Interviewer: A tryptophan sits on a strand of our target, a putative pre-16S rRNA nuclease from Pseudomonadota, and we start with a 73-residue minibinder.

The target is: MPEALPKNIITLLGFDFGLKKIGVAVGKTVTGIASPLQRLDARDGAPQWGSIQQLIAEWQPQLLVVGYPLHMDGSEQEITKAAKRFGNRLAGRFQLPVVWVDERLSSYEAEQYLFGSKKNAQNDKLNLDSISAKLIIEQWLNEYLK

The starting binder is: QLIPIPLPNGLFVKDKNGIQWPIKPEPGEVKYDEKTDEYYVSEDSPIMKRAKELAKKGYKVLIDVDSDTVEIQ

Here is the predicted structure of the unmutated complex.
């Protein structure tokens, strides 16, 4: 039988799915704040499941949050189906609930976050995906905790 | 007929907050095809029967078929 989402979810993991790279972040309901983690490599959408298993063992999240990539007009991108599949695979493999969050604003904010933090950044792209994952978690928390 | 359920893309219950909760298959119920790297269940399998029972109780039950989500009635 399905369970209701606990009112006191404590820890979330968030993912910004990509075919080659997956941004990762961890969030806490207590603070409403998420922190970017080291991104993961993927091969044509096939993530490093062992690395994800380690993250889940370390953080013991109660909810997984996955970005839902859309064009700015709301239409689905080529990658949208793969992101949906990725979230479903996470849920089944780790027996955890999953939710998707619209990525349209968070990806833009992640670029502004990096640009604003480093005035002459030479290759600050390393954390862009994980900053997107951070913002995806915080976006969901802001809506959920209202 | 066999229904492809690539784990973890199998069967879910969606709650009012949009969260999808996985429905766990019983041991031995899921079959693996090495050629497609996908998992399958029979349409008459116990997990499909449980999914239909949950749908009758008013739960929104979803199956992910070939990366499309289909609601079970």

Designer: Every structure and binding effect here comes from computation, not laboratory measurement. The starting binder has no reliably modelled position on the target, so its residues have no known partners.

Interviewer: Each candidate builds on the running best, and replacements always name binder residues. What does p.Asp15Ser do in the second strand?

Designer: It is predicted to impair binding. Removing the charge leaves the placement uncertain.

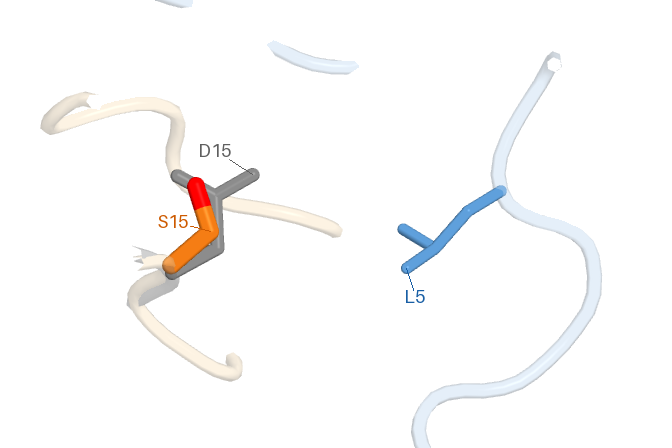
The p.Asp15Ser replacement near target Leu5, with the old side chain gray, the new one orange and target residues blue. Dashes in these pictures mark polar contacts in a single prediction; only those that persist from model to model count as bonds in the text.

Interviewer: And p.Phe12Leu + p.Lys24Ala, in that strand and a loop?

Designer: Shrinking both side chains is predicted to impair binding, with no dependable contacts to explain why.

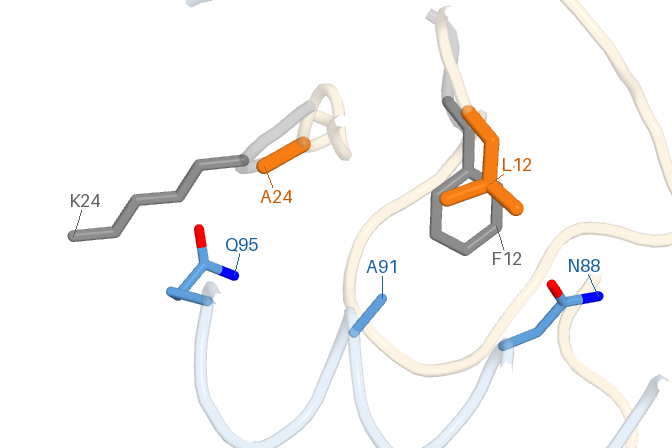
The p.Phe12Leu + p.Lys24Ala replacements with target Asn88, Ala91 and Gln95.

Interviewer: What about p.Phe12Glu alone?

Designer: Trading the aromatic ring for an acid is predicted to impair binding. The binder remains unplaced.

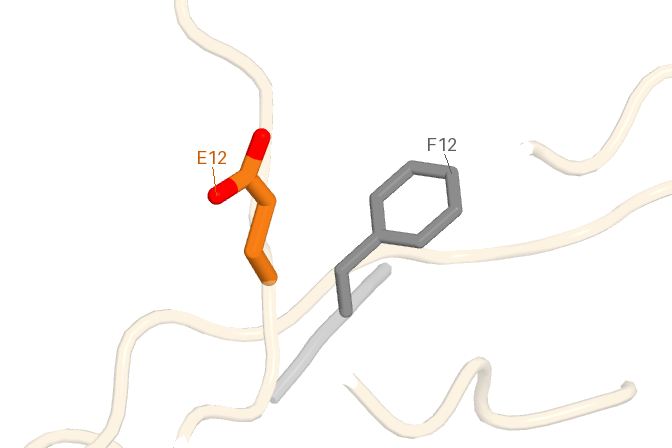
The p.Phe12Glu replacement, old binder laid onto the new pose, with no target residue close enough to draw.

Interviewer: How does p.Pro22Ile fare in the third strand?

Designer: It is predicted to impair binding. Proline's rigidity may be useful, though that is conjecture.

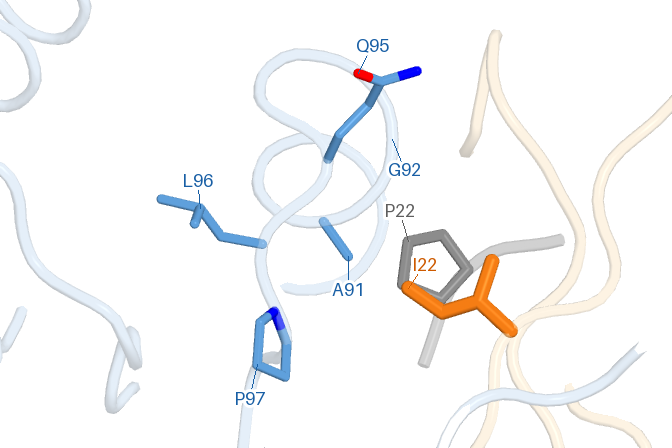
The p.Pro22Ile replacement with target Ala91, Gln95 and Leu96.

Interviewer: And p.Ile19Tyr, in the same strand?

Designer: The bulkier side chain is predicted to impair binding, and no convincing complex emerges.

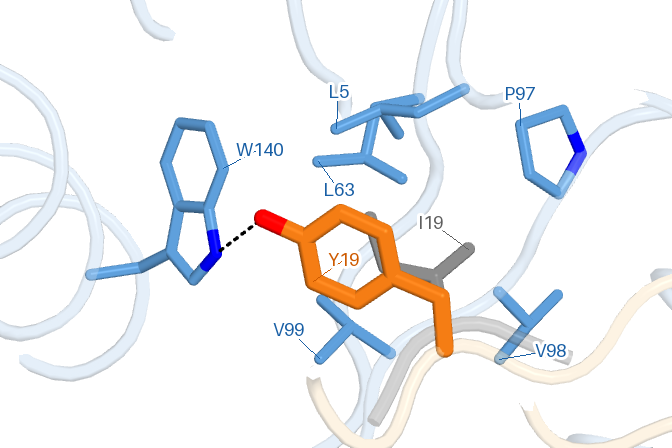
The p.Ile19Tyr replacement with target Leu63, Pro97 and Trp140.

Interviewer: What of p.Leu7Lys + p.Lys31Ile + p.Tyr32Phe, spanning a loop and the fourth strand?

Designer: The combination is predicted to impair binding. Docking stays unresolved, and the effects cannot be separated.

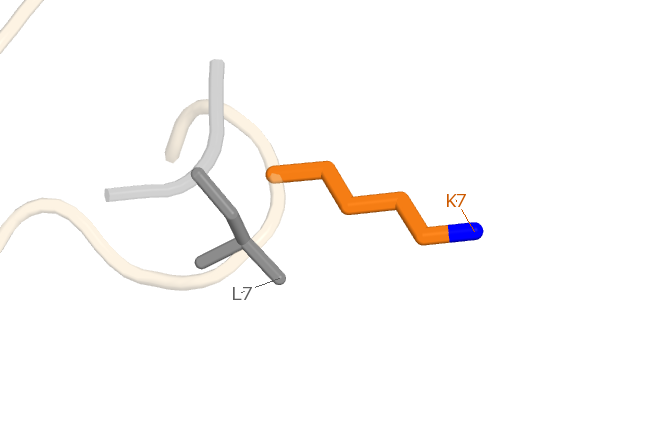
The p.Leu7Lys replacement, with no target residue close enough to draw.

Interviewer: And p.Asn9Tyr + p.Phe12Thr + p.Trp21His, in a loop and two strands?

Designer: This candidate is predicted to impair binding. It gives up hydrophobic surface at 12 and 21, but no trustworthy interface ties that to the result.

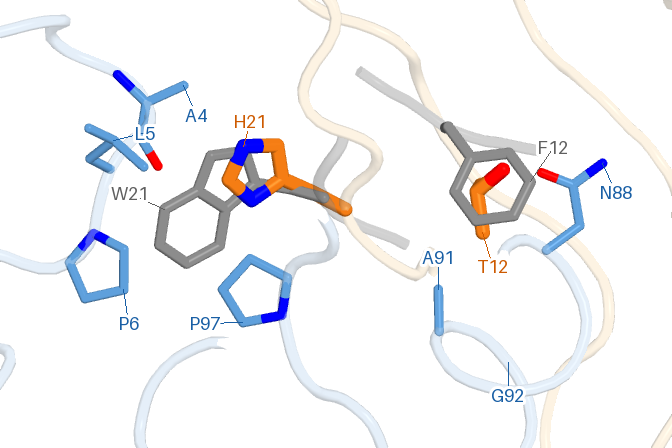
The p.Phe12Thr + p.Trp21His replacements with target Leu5, Asn88, Ala91 and Pro97.

Interviewer: Suppose those sites at 9 and 12 take p.Asn9Asp + p.Phe12Leu?

Designer: That pair is predicted to impair binding, for unclear reasons. The starting design remains the running best.

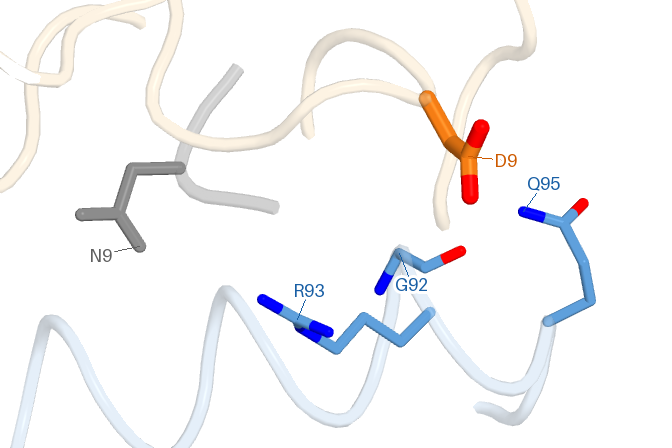
The p.Asn9Asp replacement, old binder laid onto the new pose, with target Gly92, Arg93 and Gln95.

Interviewer: What happens with p.Leu7Glu + p.Leu54Tyr, in a loop and the first helix?

Designer: Together they are predicted to improve binding, and both carry forward. The binder now has a credible position. Its Glu7 lies against target Arg89 and forms salt bridges with Arg89 and Arg93, while its Tyr54 rests on target Pro2. An acid plausibly suits this positively charged helix better than leucine or the earlier lysine, though neither new replacement is tested alone.

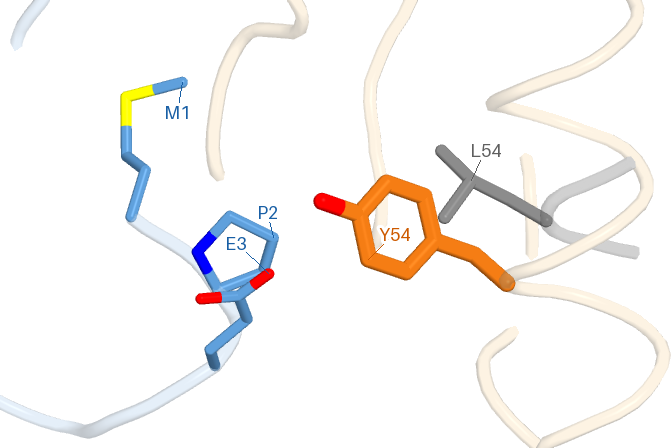
The p.Leu54Tyr replacement with target Met1, Pro2 and Glu3.

Interviewer: Binder Gln20, in the third strand, hydrogen-bonds to target Asn88, pairs its backbone with Val98 and leans on Trp100. What does p.Gln20Pro do?

Designer: It is predicted to impair binding severely, and the defined placement disappears. Proline has neither a backbone NH to donate nor a polar side chain, so it probably disrupts both the strand pairing and the link to Asn88.

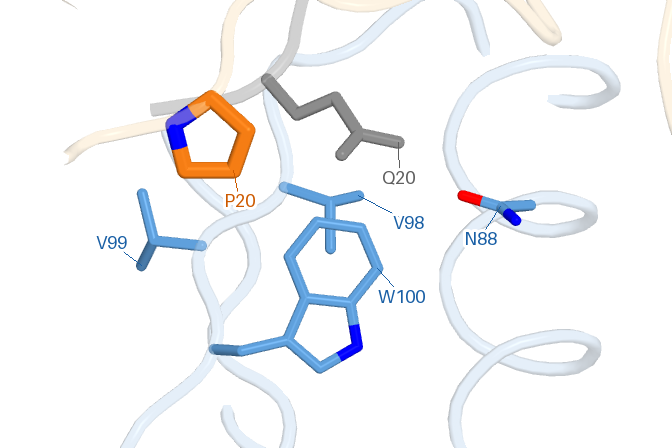
The p.Gln20Pro replacement with target Asn88, Val98 and Trp100.

Interviewer: Binder Lys31, in the fourth strand, has no lasting target contact. What about p.Lys31Leu?

Designer: It is predicted to improve binding greatly and joins the running best. Leu31 makes no lasting contact either, although binder Asp66 gains a salt bridge to target Arg89. Any effect is presumably indirect, perhaps through the binder's own packing. The earlier isoleucine here came with other replacements, so it offers no clean comparison.

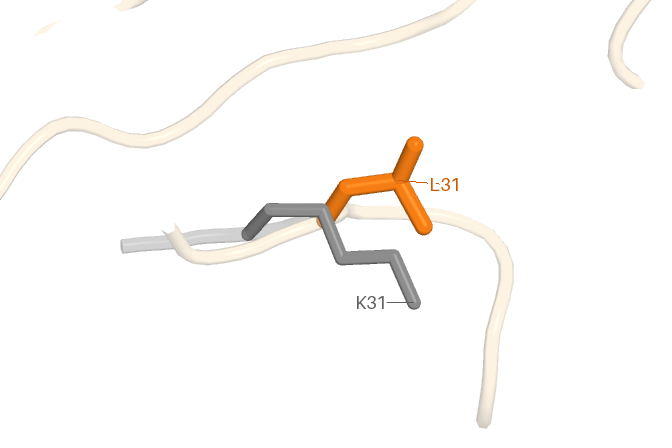
The p.Lys31Leu replacement, with no target residue close enough to draw.

Interviewer: Binder Ile19 now touches target Val99, Gln20 engages Asn88, Val98 and Trp100, and Lys24 meets Gln95. How does p.Ile19Tyr + p.Gln20Tyr + p.Lys24Leu fare?

Designer: The set is predicted to impair binding sharply, leaving no reliable arrangement. Adjacent tyrosines may crowd the paired strands, but no single replacement can be blamed.

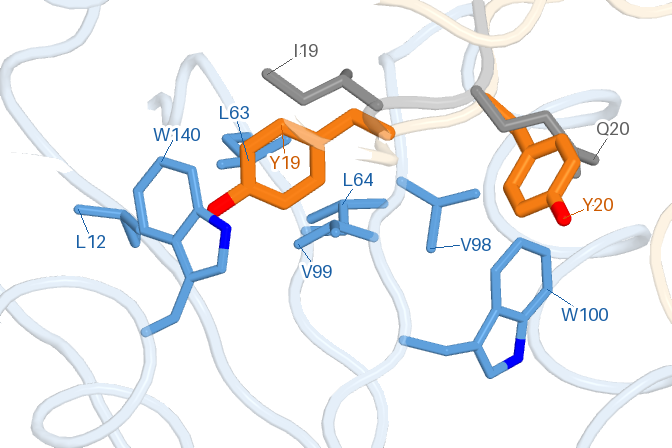
The p.Ile19Tyr + p.Gln20Tyr replacements, laid onto the earlier pose, with target Leu63, Val98, Val99 and Trp100.

Interviewer: And p.Gly10Gln + p.Lys57Gln + p.Thr69Glu? Gly10, in a loop, and Lys57, in the helix, lack stable partners, while Thr69, in the seventh strand, grazes target Asn88.

Designer: They are predicted to leave binding essentially unchanged, so the running best stands. Gln10 nestles against target Asn88 and hydrogen-bonds to its backbone, Glu69 also bonds to Asn88, and Gln57 stays unengaged. Binder Asn9 gains a bond to the backbone of target Gly92. However, binder Gln20 loses target Trp100, and Asp66 loses its bridges to Arg85 and Arg89. Gains and losses may cancel.

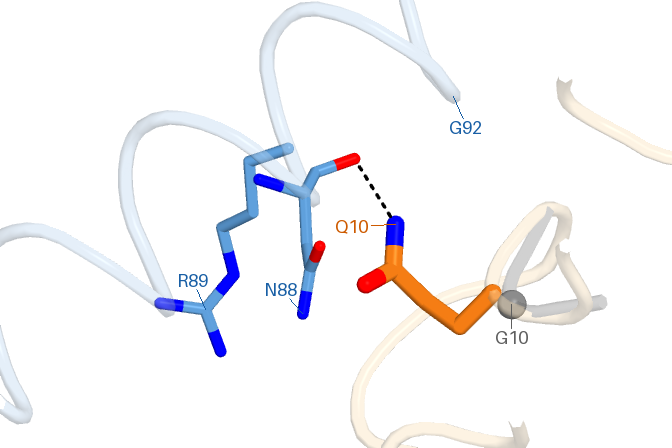
The p.Gly10Gln replacement with target Asn88, Arg89 and Gly92.

Interviewer: In the binder's loops, Asn9 rests on target Gly92 and Asp68 forms a salt bridge with target Lys84. What about p.Asn9Ala + p.Asp68Leu?

Designer: This pair is predicted to impair binding heavily. Ala9 still touches Gly92, but Leu68 finds no regular partner, and several packing contacts shift elsewhere. Losing the charge pair may matter, as may losing asparagine's polar group.

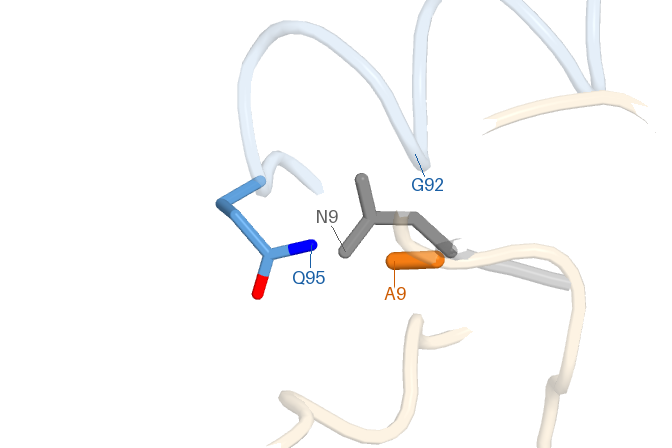
The p.Asn9Ala replacement with target Gly92 and Gln95.

Interviewer: Binder Trp21, in the third strand, covers target Pro2, Glu3 and Pro97, and Thr69 brushes Asn88. What does p.Trp21Tyr + p.Thr69Glu give?

Designer: It is predicted to impair binding by a wide margin. Tyr21 contacts target Pro2, Leu5 and Pro97, Glu69 only skims Asn88, and binder Asp66 loses its arginine bridges again. Since Glu69 also appears in the neutral candidate, suspicion falls on the smaller ring, which may fill this hydrophobic patch less well. That remains an inference.

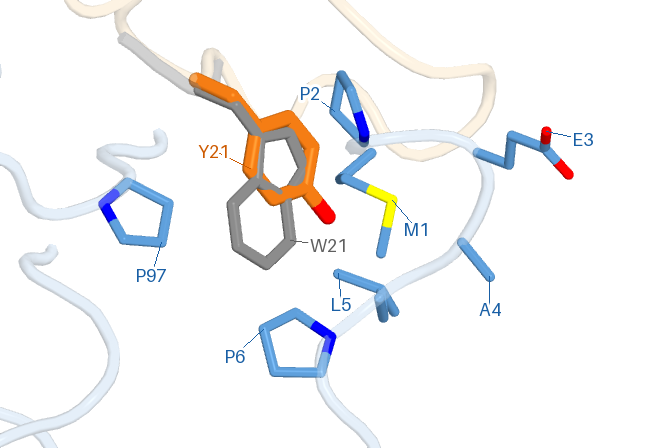
The p.Trp21Tyr replacement with target Pro2, Leu5 and Pro97.

Interviewer: And p.Gly10Gln + p.Glu29Asp + p.Asp66Gly, all in loops? Gly10 and Glu29 have no consistent partners, while Asp66 bridges to target Arg85 and Arg89.

Designer: The candidate is predicted to improve binding, and all three carry forward. Gln10 again packs against target Asn88 and bonds to its backbone, Asp29 stays unengaged, and Gly66 hardly reaches Arg85. Binder Asn9 gains a hydrogen bond to the backbone of target Gly92, Thr69 bonds to Asn88, and Ile19 reaches Leu63. These gains may outweigh the lost bridges, though the credit cannot be divided.

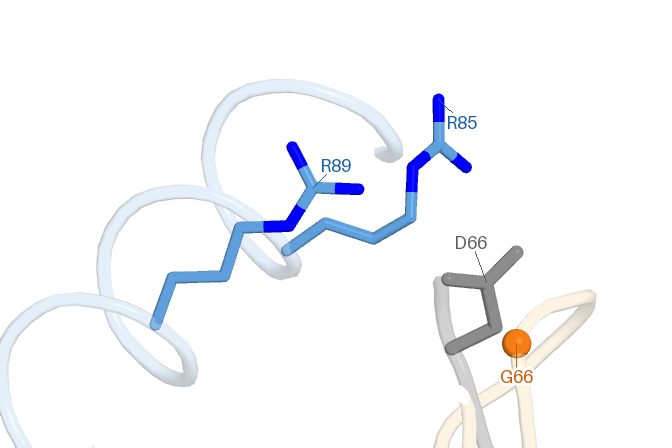
The p.Asp66Gly replacement with target Arg85 and Arg89.

Interviewer: Which design comes out best overall?

Designer: That one, with p.Leu7Glu + p.Gly10Gln + p.Glu29Asp + p.Lys31Leu + p.Leu54Tyr + p.Asp66Gly. It has a confidently modelled interface and is predicted to improve binding greatly over the start.

Its sequence is: QLIPIPEPNQLFVKDKNGIQWPIKPEPGDVLYDEKTDEYYVSEDSPIMKRAKEYAKKGYKVLIDVGSDTVEIQ

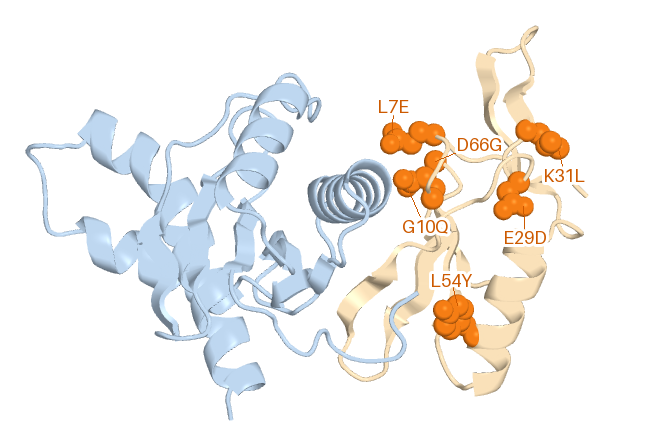
The final complex, target pale blue and binder pale orange, with side chains that differ from the start as orange spheres.

Interviewer: So what does this target want from a binder?

Designer: The predictions favor a strand that pairs with target Val98, with glutamine at binder position 20 reaching Asn88 and Trp100. Hydrophobic binder residues flank it: Ile19 against target Leu63, Pro97 and Trp140, Trp21 against Pro2, Leu5 and Pro97, and Pro22 against Ala91, Gln95 and Leu96. Binder Phe12 covers target Asn88 and Ala91.

Along the target's helix, they favor an acid at binder position 7 facing Arg89 and Arg93, and hydrogen-bonding side chains: binder Gln10, Asp64 and Thr69 around Asn88, and Asn9 at Gly92. Binder Tyr54 and Lys57 meet target Met1 and Glu3, respectively, and leucine is preferred to lysine at binder position 31 despite making no lasting contact.

They disfavor proline at binder position 20, tyrosine at 19, isoleucine at 22, glutamate at 12 and serine at 15. Less certainly, they argue against smaller rings at 21 and against stripping the polar groups from 9 and 68 together.